# Editing an antibody Fv against a crAss001_48 related protein

The starting design was an antibody Fv that lay across the helices and chain ends of a crAss001_48 related protein from Paraburkholderia phosphatilytica. All structures here were modelled, so every effect on binding is a prediction rather than a measurement.

Target: MMSDYQARVIEEFEELSDRLVKLQAFITSSPVHAALPDDERTRLAAQCAAMTTYAYVLLERIKAFGGLAA

Starting design, numbered sequentially along each chain: VH: EVQLVQSGAEVKKPGSSVKVSCKASGYTYIRPIIHWVRQAPGQSLEWIGYIFPNFNTKDYNQKFKNRATLTVDNPTNTAYMELSSLRSEDTAFYYCVNRRRKHGYWGQGTLVTVSS VL: DIQLTQSPSTLSASVGDRVTITCRASESIPSGGIYHYTWFQQKPGKAPKLLMYATDKLGSGVPSRFSGSGSGTEFTLTISSLQPDDFATYYCQQRYFFILSFGQGTKVEVK

The two are predicted to dock like this:
Amino acid sequence: MMSDYQARVIEEFEELSDRLVKLQAFITSSPVHAALPDDERTRLAAQCAAMTTYAYVLLERIKAFGGLAA
Amino acid sequence: EVQLVQSGAEVKKPGSSVKVSCKASGYTYIRPIIHWVRQAPGQSLEWIGYIFPNFNTKDYNQKFKNRATLTVDNPTNTAYMELSSLRSEDTAFYYCVNRRRKHGYWGQGTLVTVSS
Amino acid sequence: DIQLTQSPSTLSASVGDRVTITCRASESIPSGGIYHYTWFQQKPGKAPKLLMYATDKLGSGVPSRFSGSGSGTEFTLTISSLQPDDFATYYCQQRYFFILSFGQGTKVEVK
Repeated sequence: MMSDYQARVIEEFEELSDRLVKLQAFITSSPVHAALPDDERTRLAAQCAAMTTYAYVLLERIKAFGGLAA
Repeated sequence: EVQLVQSGAEVKKPGSSVKVSCKASGYTYIRPIIHWVRQAPGQSLEWIGYIFPNFNTKDYNQKFKNRATLTVDNPTNTAYMELSSLRSEDTAFYYCVNRRRKHGYWGQGTLVTVSS
Repeated sequence: DIQLTQSPSTLSASVGDRVTITCRASESIPSGGIYHYTWFQQKPGKAPKLLMYATDKLGSGVPSRFSGSGSGTEFTLTISSLQPDDFATYYCQQRYFFILSFGQGTKVEVK
């Protein structure tokens, strides 16, 4: 049985994943991104990397909750 | 905006294997979860398993765990479902599905027919 | 595993009727689980289409005559005034972690 705590972690993971997809589309496809200063583009890439690591950690926690495949 | 395009229908003999492909569009770097679901003609929907492509994390319905294999090819943005040791009761439409939060995008389905 | 049972299995109705389909889960879902209940519509020869998500939220492009409600183990889909386009099979779907469970379906057909 899923607890309220576990459900919140799953929702956080899915919200983060949605934001990550949007950030990646901005980085790869937006003319606004292409016009940014080099240092801001570098920070956005770093942000994307940090969010990807966080998403991976949340997924590992979810696997531990539900006994997902190892 | 998301589109899932599956491979064409297959006719297979009992005991063989089938590999169904599902090419996703609208995603470039992080790819969302892909579920596989089947539906025998005139029957209900049956969940096979899921894969998270970027993390190679997967799990299966216990019924299929020993016969199904989910994989991805990230450069081509294509997910695969392979089912081995086919039997006549495996005849069904096989769907790839992106199901998360408010999203429920289905591939067009692949009919797999298992007969002698 | 959570099993979903729909009722009725088949429903005969006329255009303009109010139609209600019930989905009963074998286990109650914790308070954070409301986002895991979904309704799909399927027409012959087509893949299912998302109709409702998170129990009571409309999918994209879904007309407002569709509504959903429920809690605990019992969830409903209502069509306030049935239209010709609504003759189809309806499935409830629950997501528990990343496991999908489907009801057996309810066929809505012309009376």

Heavy CDR-H2 and light CDR-L3 covered a hydrophobic patch that included target Ile10, Phe13, Leu59 and Ile62. Arginines from CDR-H3 and CDR-L3 paired with target Glu14 and Asp18. CDR-H1 lay by target Gln24, and CDR-L1 by the target's N-terminus. This design was the initial baseline.

## Heavy Tyr50→Arg/Thr57→Val with light Phe97→Ala

With these edits, the Fv was predicted to bind far less strongly than the baseline. No reliable pose emerged. Heavy Tyr50 had touched target Leu68, and heavy Thr57 target Leu59 and Lys63. Light Phe97 had nestled among target Met2, Ile10, Ile62 and Phe65, so alanine probably left a hydrophobic gap.

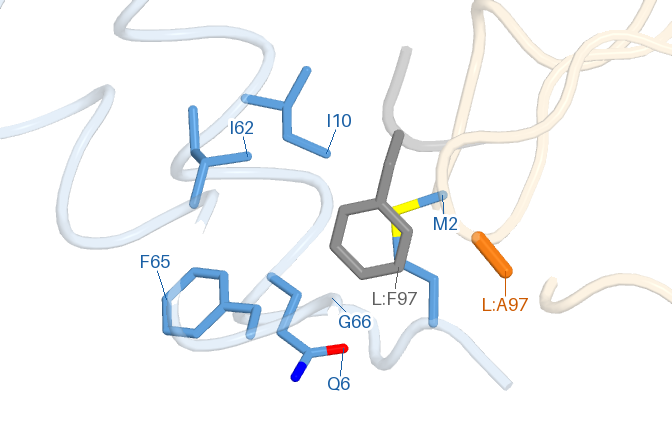
Light Phe97→Ala overlaid on the baseline pose near target Ile10, Ile62 and Phe65, with the old side chain gray, the new one orange and target residues blue. Each close-up shows one of several predicted models, with close polar atoms joined by dashes; the discussion ignores those that don't recur across predictions.

## Heavy Tyr29→Ser with light Tyr96→Arg/Phe97→Leu

In short, the prediction was much worse, and the Fv's placement was uncertain. Aromatic rings disappeared from both ends of the interface, which plausibly cost packing. Heavy Tyr29 had rested on target Gln24, while light Tyr96, next to Phe97, had covered target Met1 and Met2 and hydrogen-bonded to the latter's backbone.

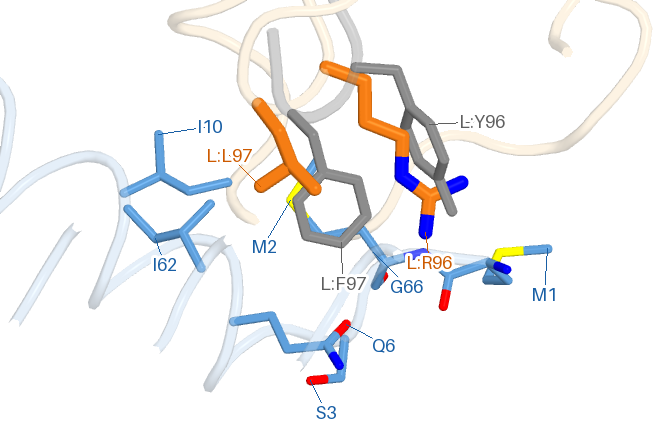
Light Tyr96→Arg/Phe97→Leu overlaid on the baseline pose near target Met1, Met2 and Ile10.

## Light Ser31→Val/Gly32→Met

The expected consequence was weakened binding. Light Ser31 had hydrogen-bonded to target Asp4, which valine's side chain cannot do. Light Gly32 had grazed target Asp4 and Ala7, where methionine may have been too bulky, though no dependable pose was available to show it.

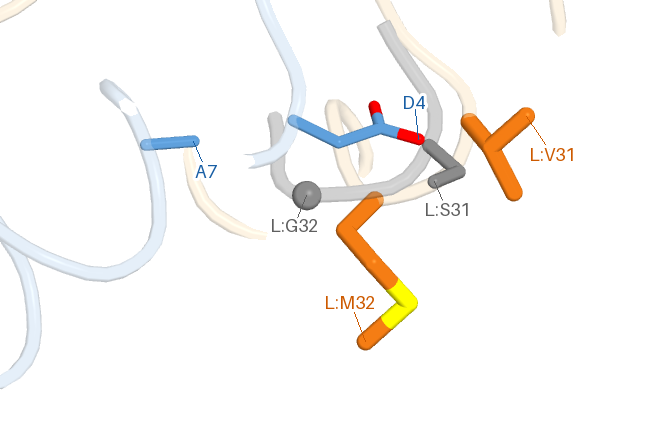
Light Ser31→Val/Gly32→Met overlaid on the baseline pose beside target Asp4 and Ala7.

## Heavy Ile30→Thr with light Tyr35→Phe

Edited this way, the Fv was predicted to bind less strongly, and its pose was unresolved. Heavy Ile30 had leaned on target Leu20 and Gln24, and threonine offered less hydrophobic surface. Light Tyr35 lost its hydroxyl beside target Glu11. Either edit could have mattered.

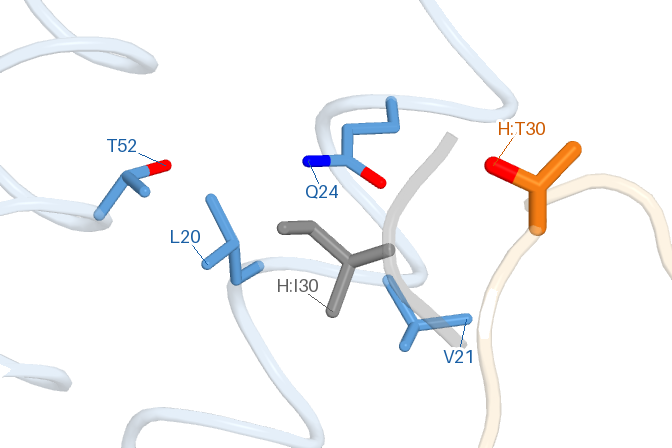
Heavy Ile30→Thr overlaid on the baseline pose near target Leu20, Val21 and Gln24.

## Heavy Ile30→Met/Tyr50→Glu

The computed verdict was far worse, with no trustworthy pose. Methionine kept heavy position 30 hydrophobic but changed its shape. Glutamate at heavy position 50, like the earlier arginine, replaced a ring that had met target Leu68 with a charge, probably a poor partner for leucine.

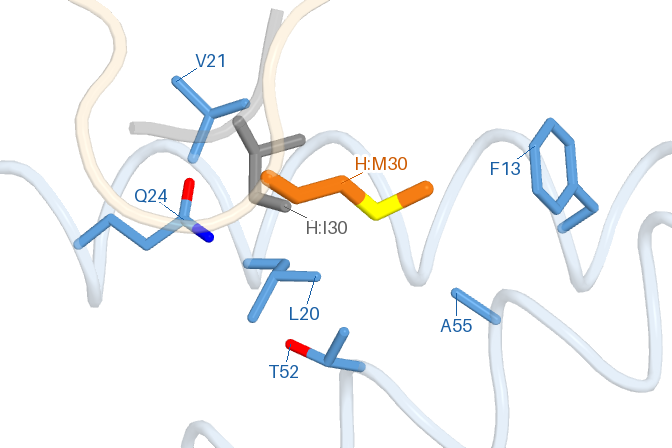
Heavy Ile30→Met near target Leu20, Val21 and Gln24.

## Light Ser31→Glu/Arg95→Ser

The predicted result was weaker binding. The pose was uncertain, but charge offered a likely explanation. Glutamate put an acid where light Ser31 had bonded to target Asp4, and serine could not replace the salt bridge from light Arg95 to target Glu14.

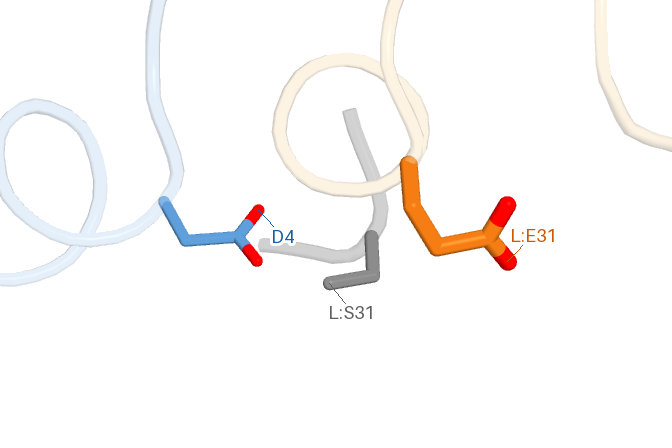
Light Ser31→Glu beside target Asp4.

## Heavy Arg101→Tyr with light Ser28→Tyr/Gly32→Leu

This Fv was expected to bind much less strongly and could not be placed reliably. Heavy Arg101 had lain along target Glu14 and Glu15 and paired with target Asp18, an acidic stretch less suited to neutral tyrosine. The light edits added bulk where the chain had only brushed target Met1, Asp4 and Ala7.

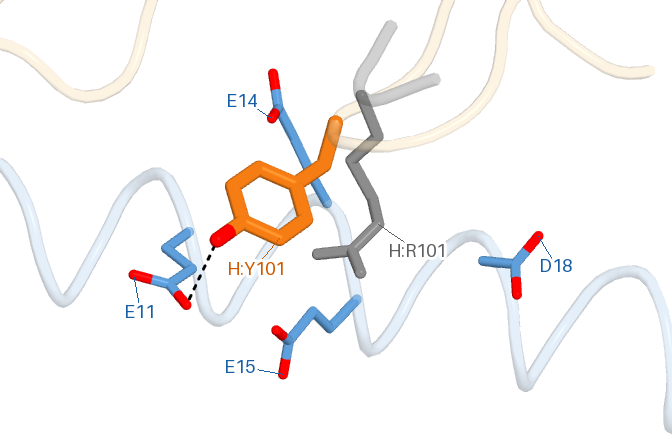
Heavy Arg101→Tyr by target Glu11, Glu14, Glu15 and Asp18.

## Heavy Arg31→Leu with light Gly32→Ala

In a word, the prediction was better, and this design became the baseline. Heavy position 31 had no persistent contact before or after, and light Ala32 skimmed target Asp4 and Ala7 as glycine had. Heavy Phe55 gained target Ala55, but light Tyr35 left target Glu11, and backbone hydrogen bonds to target Gln24 and Asp4 disappeared. These contacts did not explain the gain.

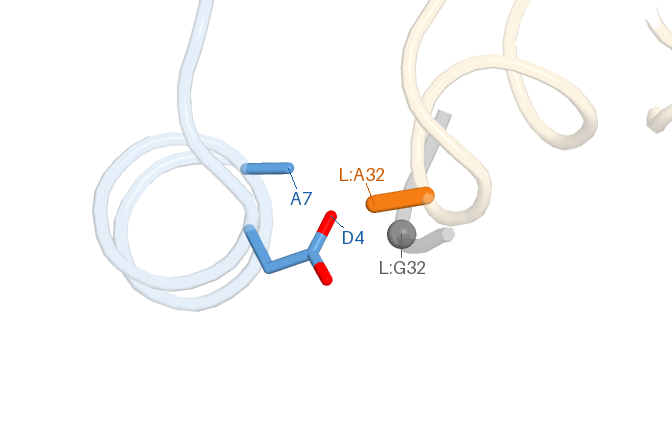
Light Gly32→Ala beside target Asp4 and Ala7.

## Heavy Phe52→Thr with light Ile29→Leu

The modelled consequence was greatly weakened binding. Heavy Phe52 had spanned target Phe13 and Leu59, whereas threonine reached only Leu59. Light position 29 also lost its faint contact with target Met1. Losing the ring against target Phe13 seemed the likelier cause.

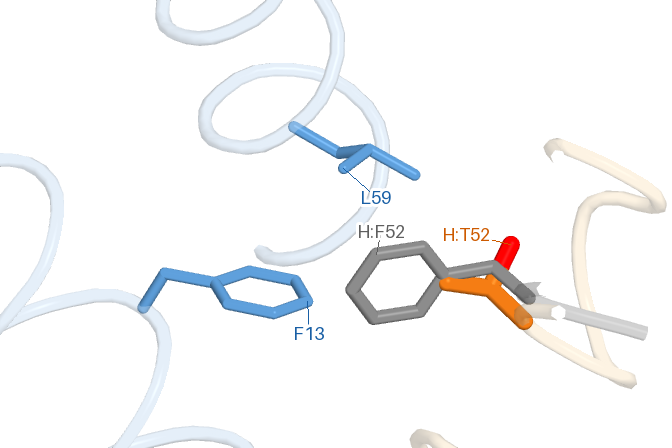
Heavy Phe52→Thr near target Phe13 and Leu59.

## Heavy Tyr29→Trp with light Phe98→Ile

With this pair, the Fv was predicted to bind less strongly. Heavy Trp29 did not keep tyrosine's hold on target Gln24. Light Phe98 had met target Phe13, Ile62 and Leu68, while isoleucine met target Leu59, Ile62 and Lys63. Neighbouring contacts rearranged, apparently without making up for another ring lost from target Phe13.

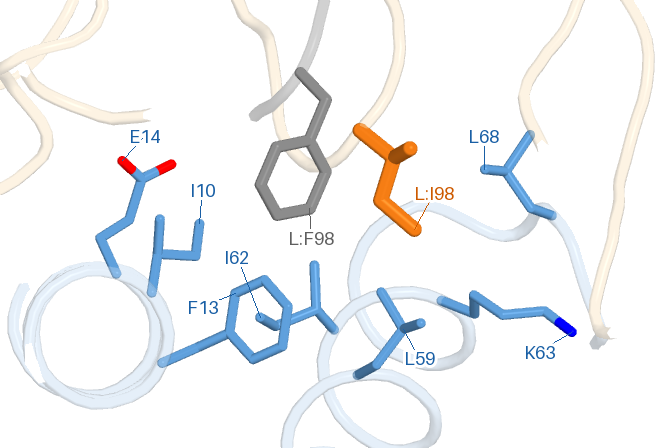
Light Phe98→Ile among target Phe13, Leu59, Ile62, Lys63 and Leu68.

## Heavy Arg101→Tyr with light Pro30→Ile/Phe97→His

Summed up, the prediction was far worse, and no clear pose formed. In the new baseline, heavy Arg101 had formed salt bridges with target Glu11, Glu15 and Asp18, which tyrosine could not. Light Pro30 had touched target Met1. Light His97 retained a ring, but one perhaps too small and polar for its hydrophobic surroundings.

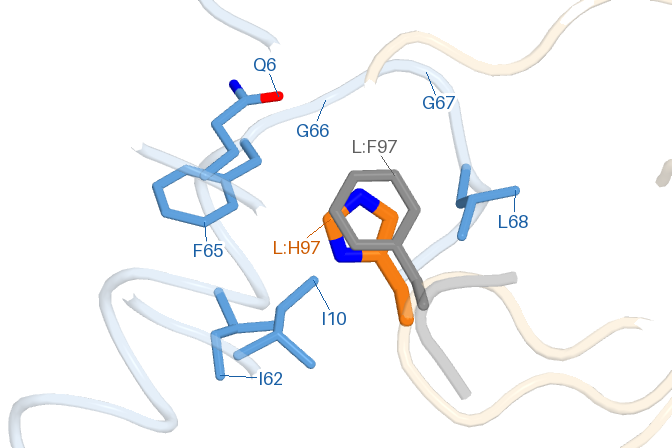
Light Phe97→His near target Ile10, Ile62 and Phe65.

## Heavy Phe55→Arg with light Arg95→Lys

The expected effect was much weaker binding, with the pose in doubt. Heavy Phe55 had covered target Ala55, Tyr56 and Leu59, a largely nonpolar surface unlikely to welcome arginine. Light Lys95 kept its charge, but may have lacked arginine's reach toward target Glu14.

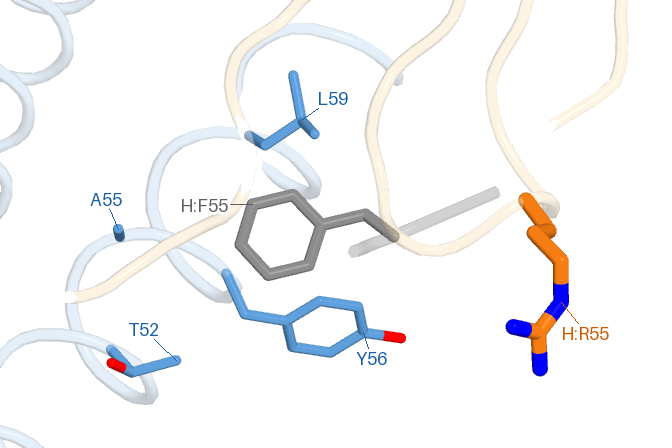
Heavy Phe55→Arg overlaid on the baseline pose near target Ala55, Tyr56 and Leu59.

## Heavy Thr28→Ser/Arg101→Trp

Carrying these edits, the Fv was predicted to bind less strongly. Heavy Ser28 still touched the target's Thr28 but lost the hydrogen bond to it. Heavy Trp101 merely grazed target Glu14, giving up all of arginine's salt bridges. That loss probably outweighed a new contact between heavy Tyr27 and target Ala25.

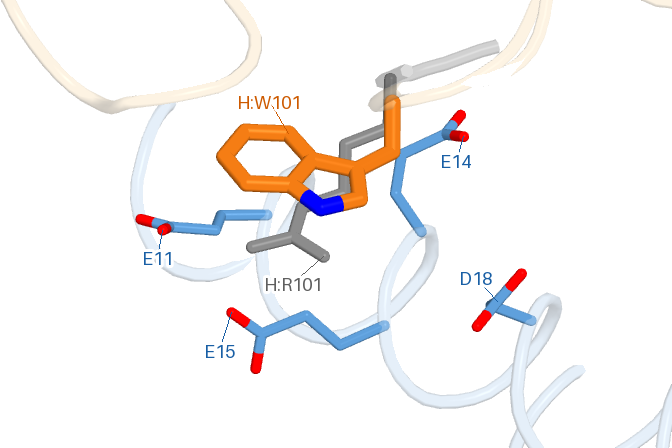
Heavy Arg101→Trp by target Glu11, Glu14, Glu15 and Asp18.

## Heavy Tyr29→Gln/Arg101→Ile with light Phe97→Leu

The computed verdict was much worse, without a credible pose. The edits removed the heavy ring at target Gln24, the heavy charge facing the acidic stretch and the light ring by target Ile10 and Ile62. Their separate costs could not be told apart.

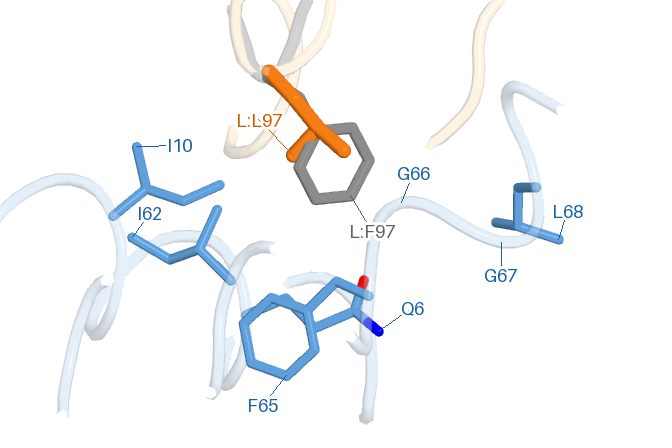
Light Phe97→Leu near target Ile10, Ile62 and Phe65.

## Light Gly33→Leu/Phe97→Tyr

The predicted consequence was strengthened binding, and both edits joined the baseline. Light Gly33 had made no lasting contact, whereas leucine reached target Met2, Ala7 and Ile10. Light Tyr97 kept phenylalanine's partners and added target Gly66 and Leu68. The extra packing from either or both plausibly outweighed the losses, which included the salt bridge from heavy Arg101 to target Glu15.

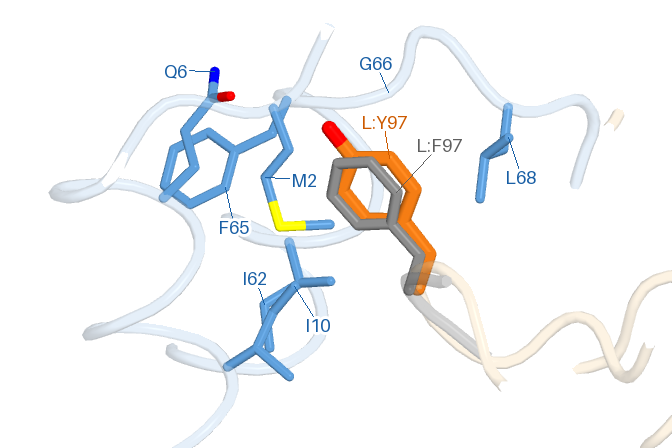
Light Phe97→Tyr among target Met2, Ile10, Ile62, Phe65, Gly66 and Leu68.

## Heavy Phe55→Tyr/Thr57→Val/Arg100→Gly

With these edits, the Fv was predicted to bind more strongly, and all were kept. Heavy Tyr55 held target Tyr56 and Leu59 but released Thr52 and Ala55. Heavy Val57 traded target Leu59 and Lys63 for Leu68, a suitable hydrophobic partner. Heavy Gly100 gave up the salt bridge to target Asp18.

The pose shifted, bringing heavy Tyr27 onto target Gln24 and heavy Phe52 onto target Leu68, while the light chain lost some contact with target Met2 and Ile10. Glycine's flexibility may have allowed this, but no edit was isolated. Heavy Val57 had also appeared in the first, much poorer design, so its value remained uncertain.

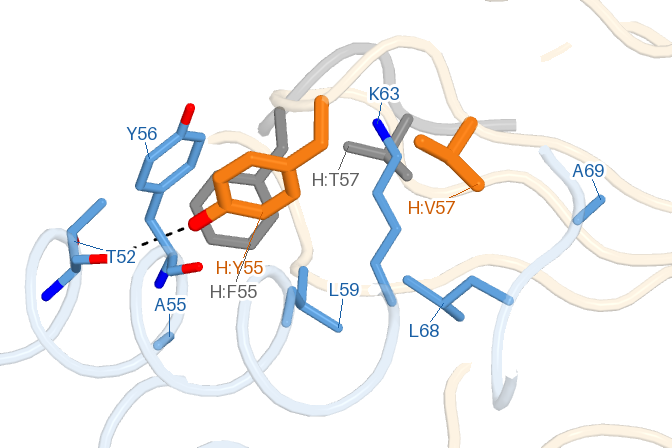
Heavy Phe55→Tyr/Thr57→Val near target Tyr56, Leu59, Lys63 and Leu68.

## The final design

That last design was the best overall and was predicted to bind far better than the start, with moderate confidence in its interface. It carried heavy Arg31→Leu/Phe55→Tyr/Thr57→Val/Arg100→Gly and light Gly32→Ala/Gly33→Leu/Phe97→Tyr. Heavy Leu31 now rested against target Val21.

Final sequence: VH: EVQLVQSGAEVKKPGSSVKVSCKASGYTYILPIIHWVRQAPGQSLEWIGYIFPNYNVKDYNQKFKNRATLTVDNPTNTAYMELSSLRSEDTAFYYCVNRGRKHGYWGQGTLVTVSS VL: DIQLTQSPSTLSASVGDRVTITCRASESIPSALIYHYTWFQQKPGKAPKLLMYATDKLGSGVPSRFSGSGSGTEFTLTISSLQPDDFATYYCQQRYYFILSFGQGTKVEVK

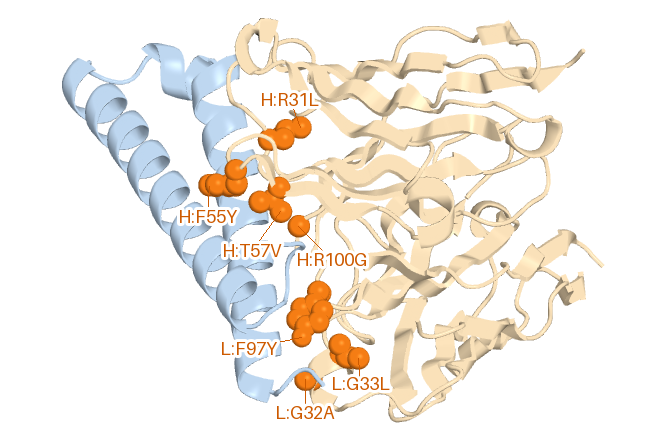
The final complex, with the target pale blue, the binder pale orange and side chains that differ from the start as orange spheres.

## What this target wants from a binder

Because edits always came in groups, these preferences were inferences. The predictions favored large aromatic side chains over the target's hydrophobic face: phenylalanine at heavy 52 and light 98 against target Phe13, and tyrosine or phenylalanine at light 97 by target Ile10 and Phe65 and at heavy 55 by target Tyr56 and Leu59. They also favored arginine at heavy 101 and light 95, facing target Glu11, Glu14 and Glu15, whereas heavy Arg100 could be spared.

At the edges, the preferred designs kept heavy Tyr29 by target Gln24, light Ser31 bonded to target Asp4 and light Tyr96 by target Met2, and added light Leu33 beside that methionine. The predictions argued against shrinking the central rings, placing charges at heavy 50 or 55, replacing heavy Ile30, heavy Arg101 or light Arg95, and putting bulky side chains at light 32.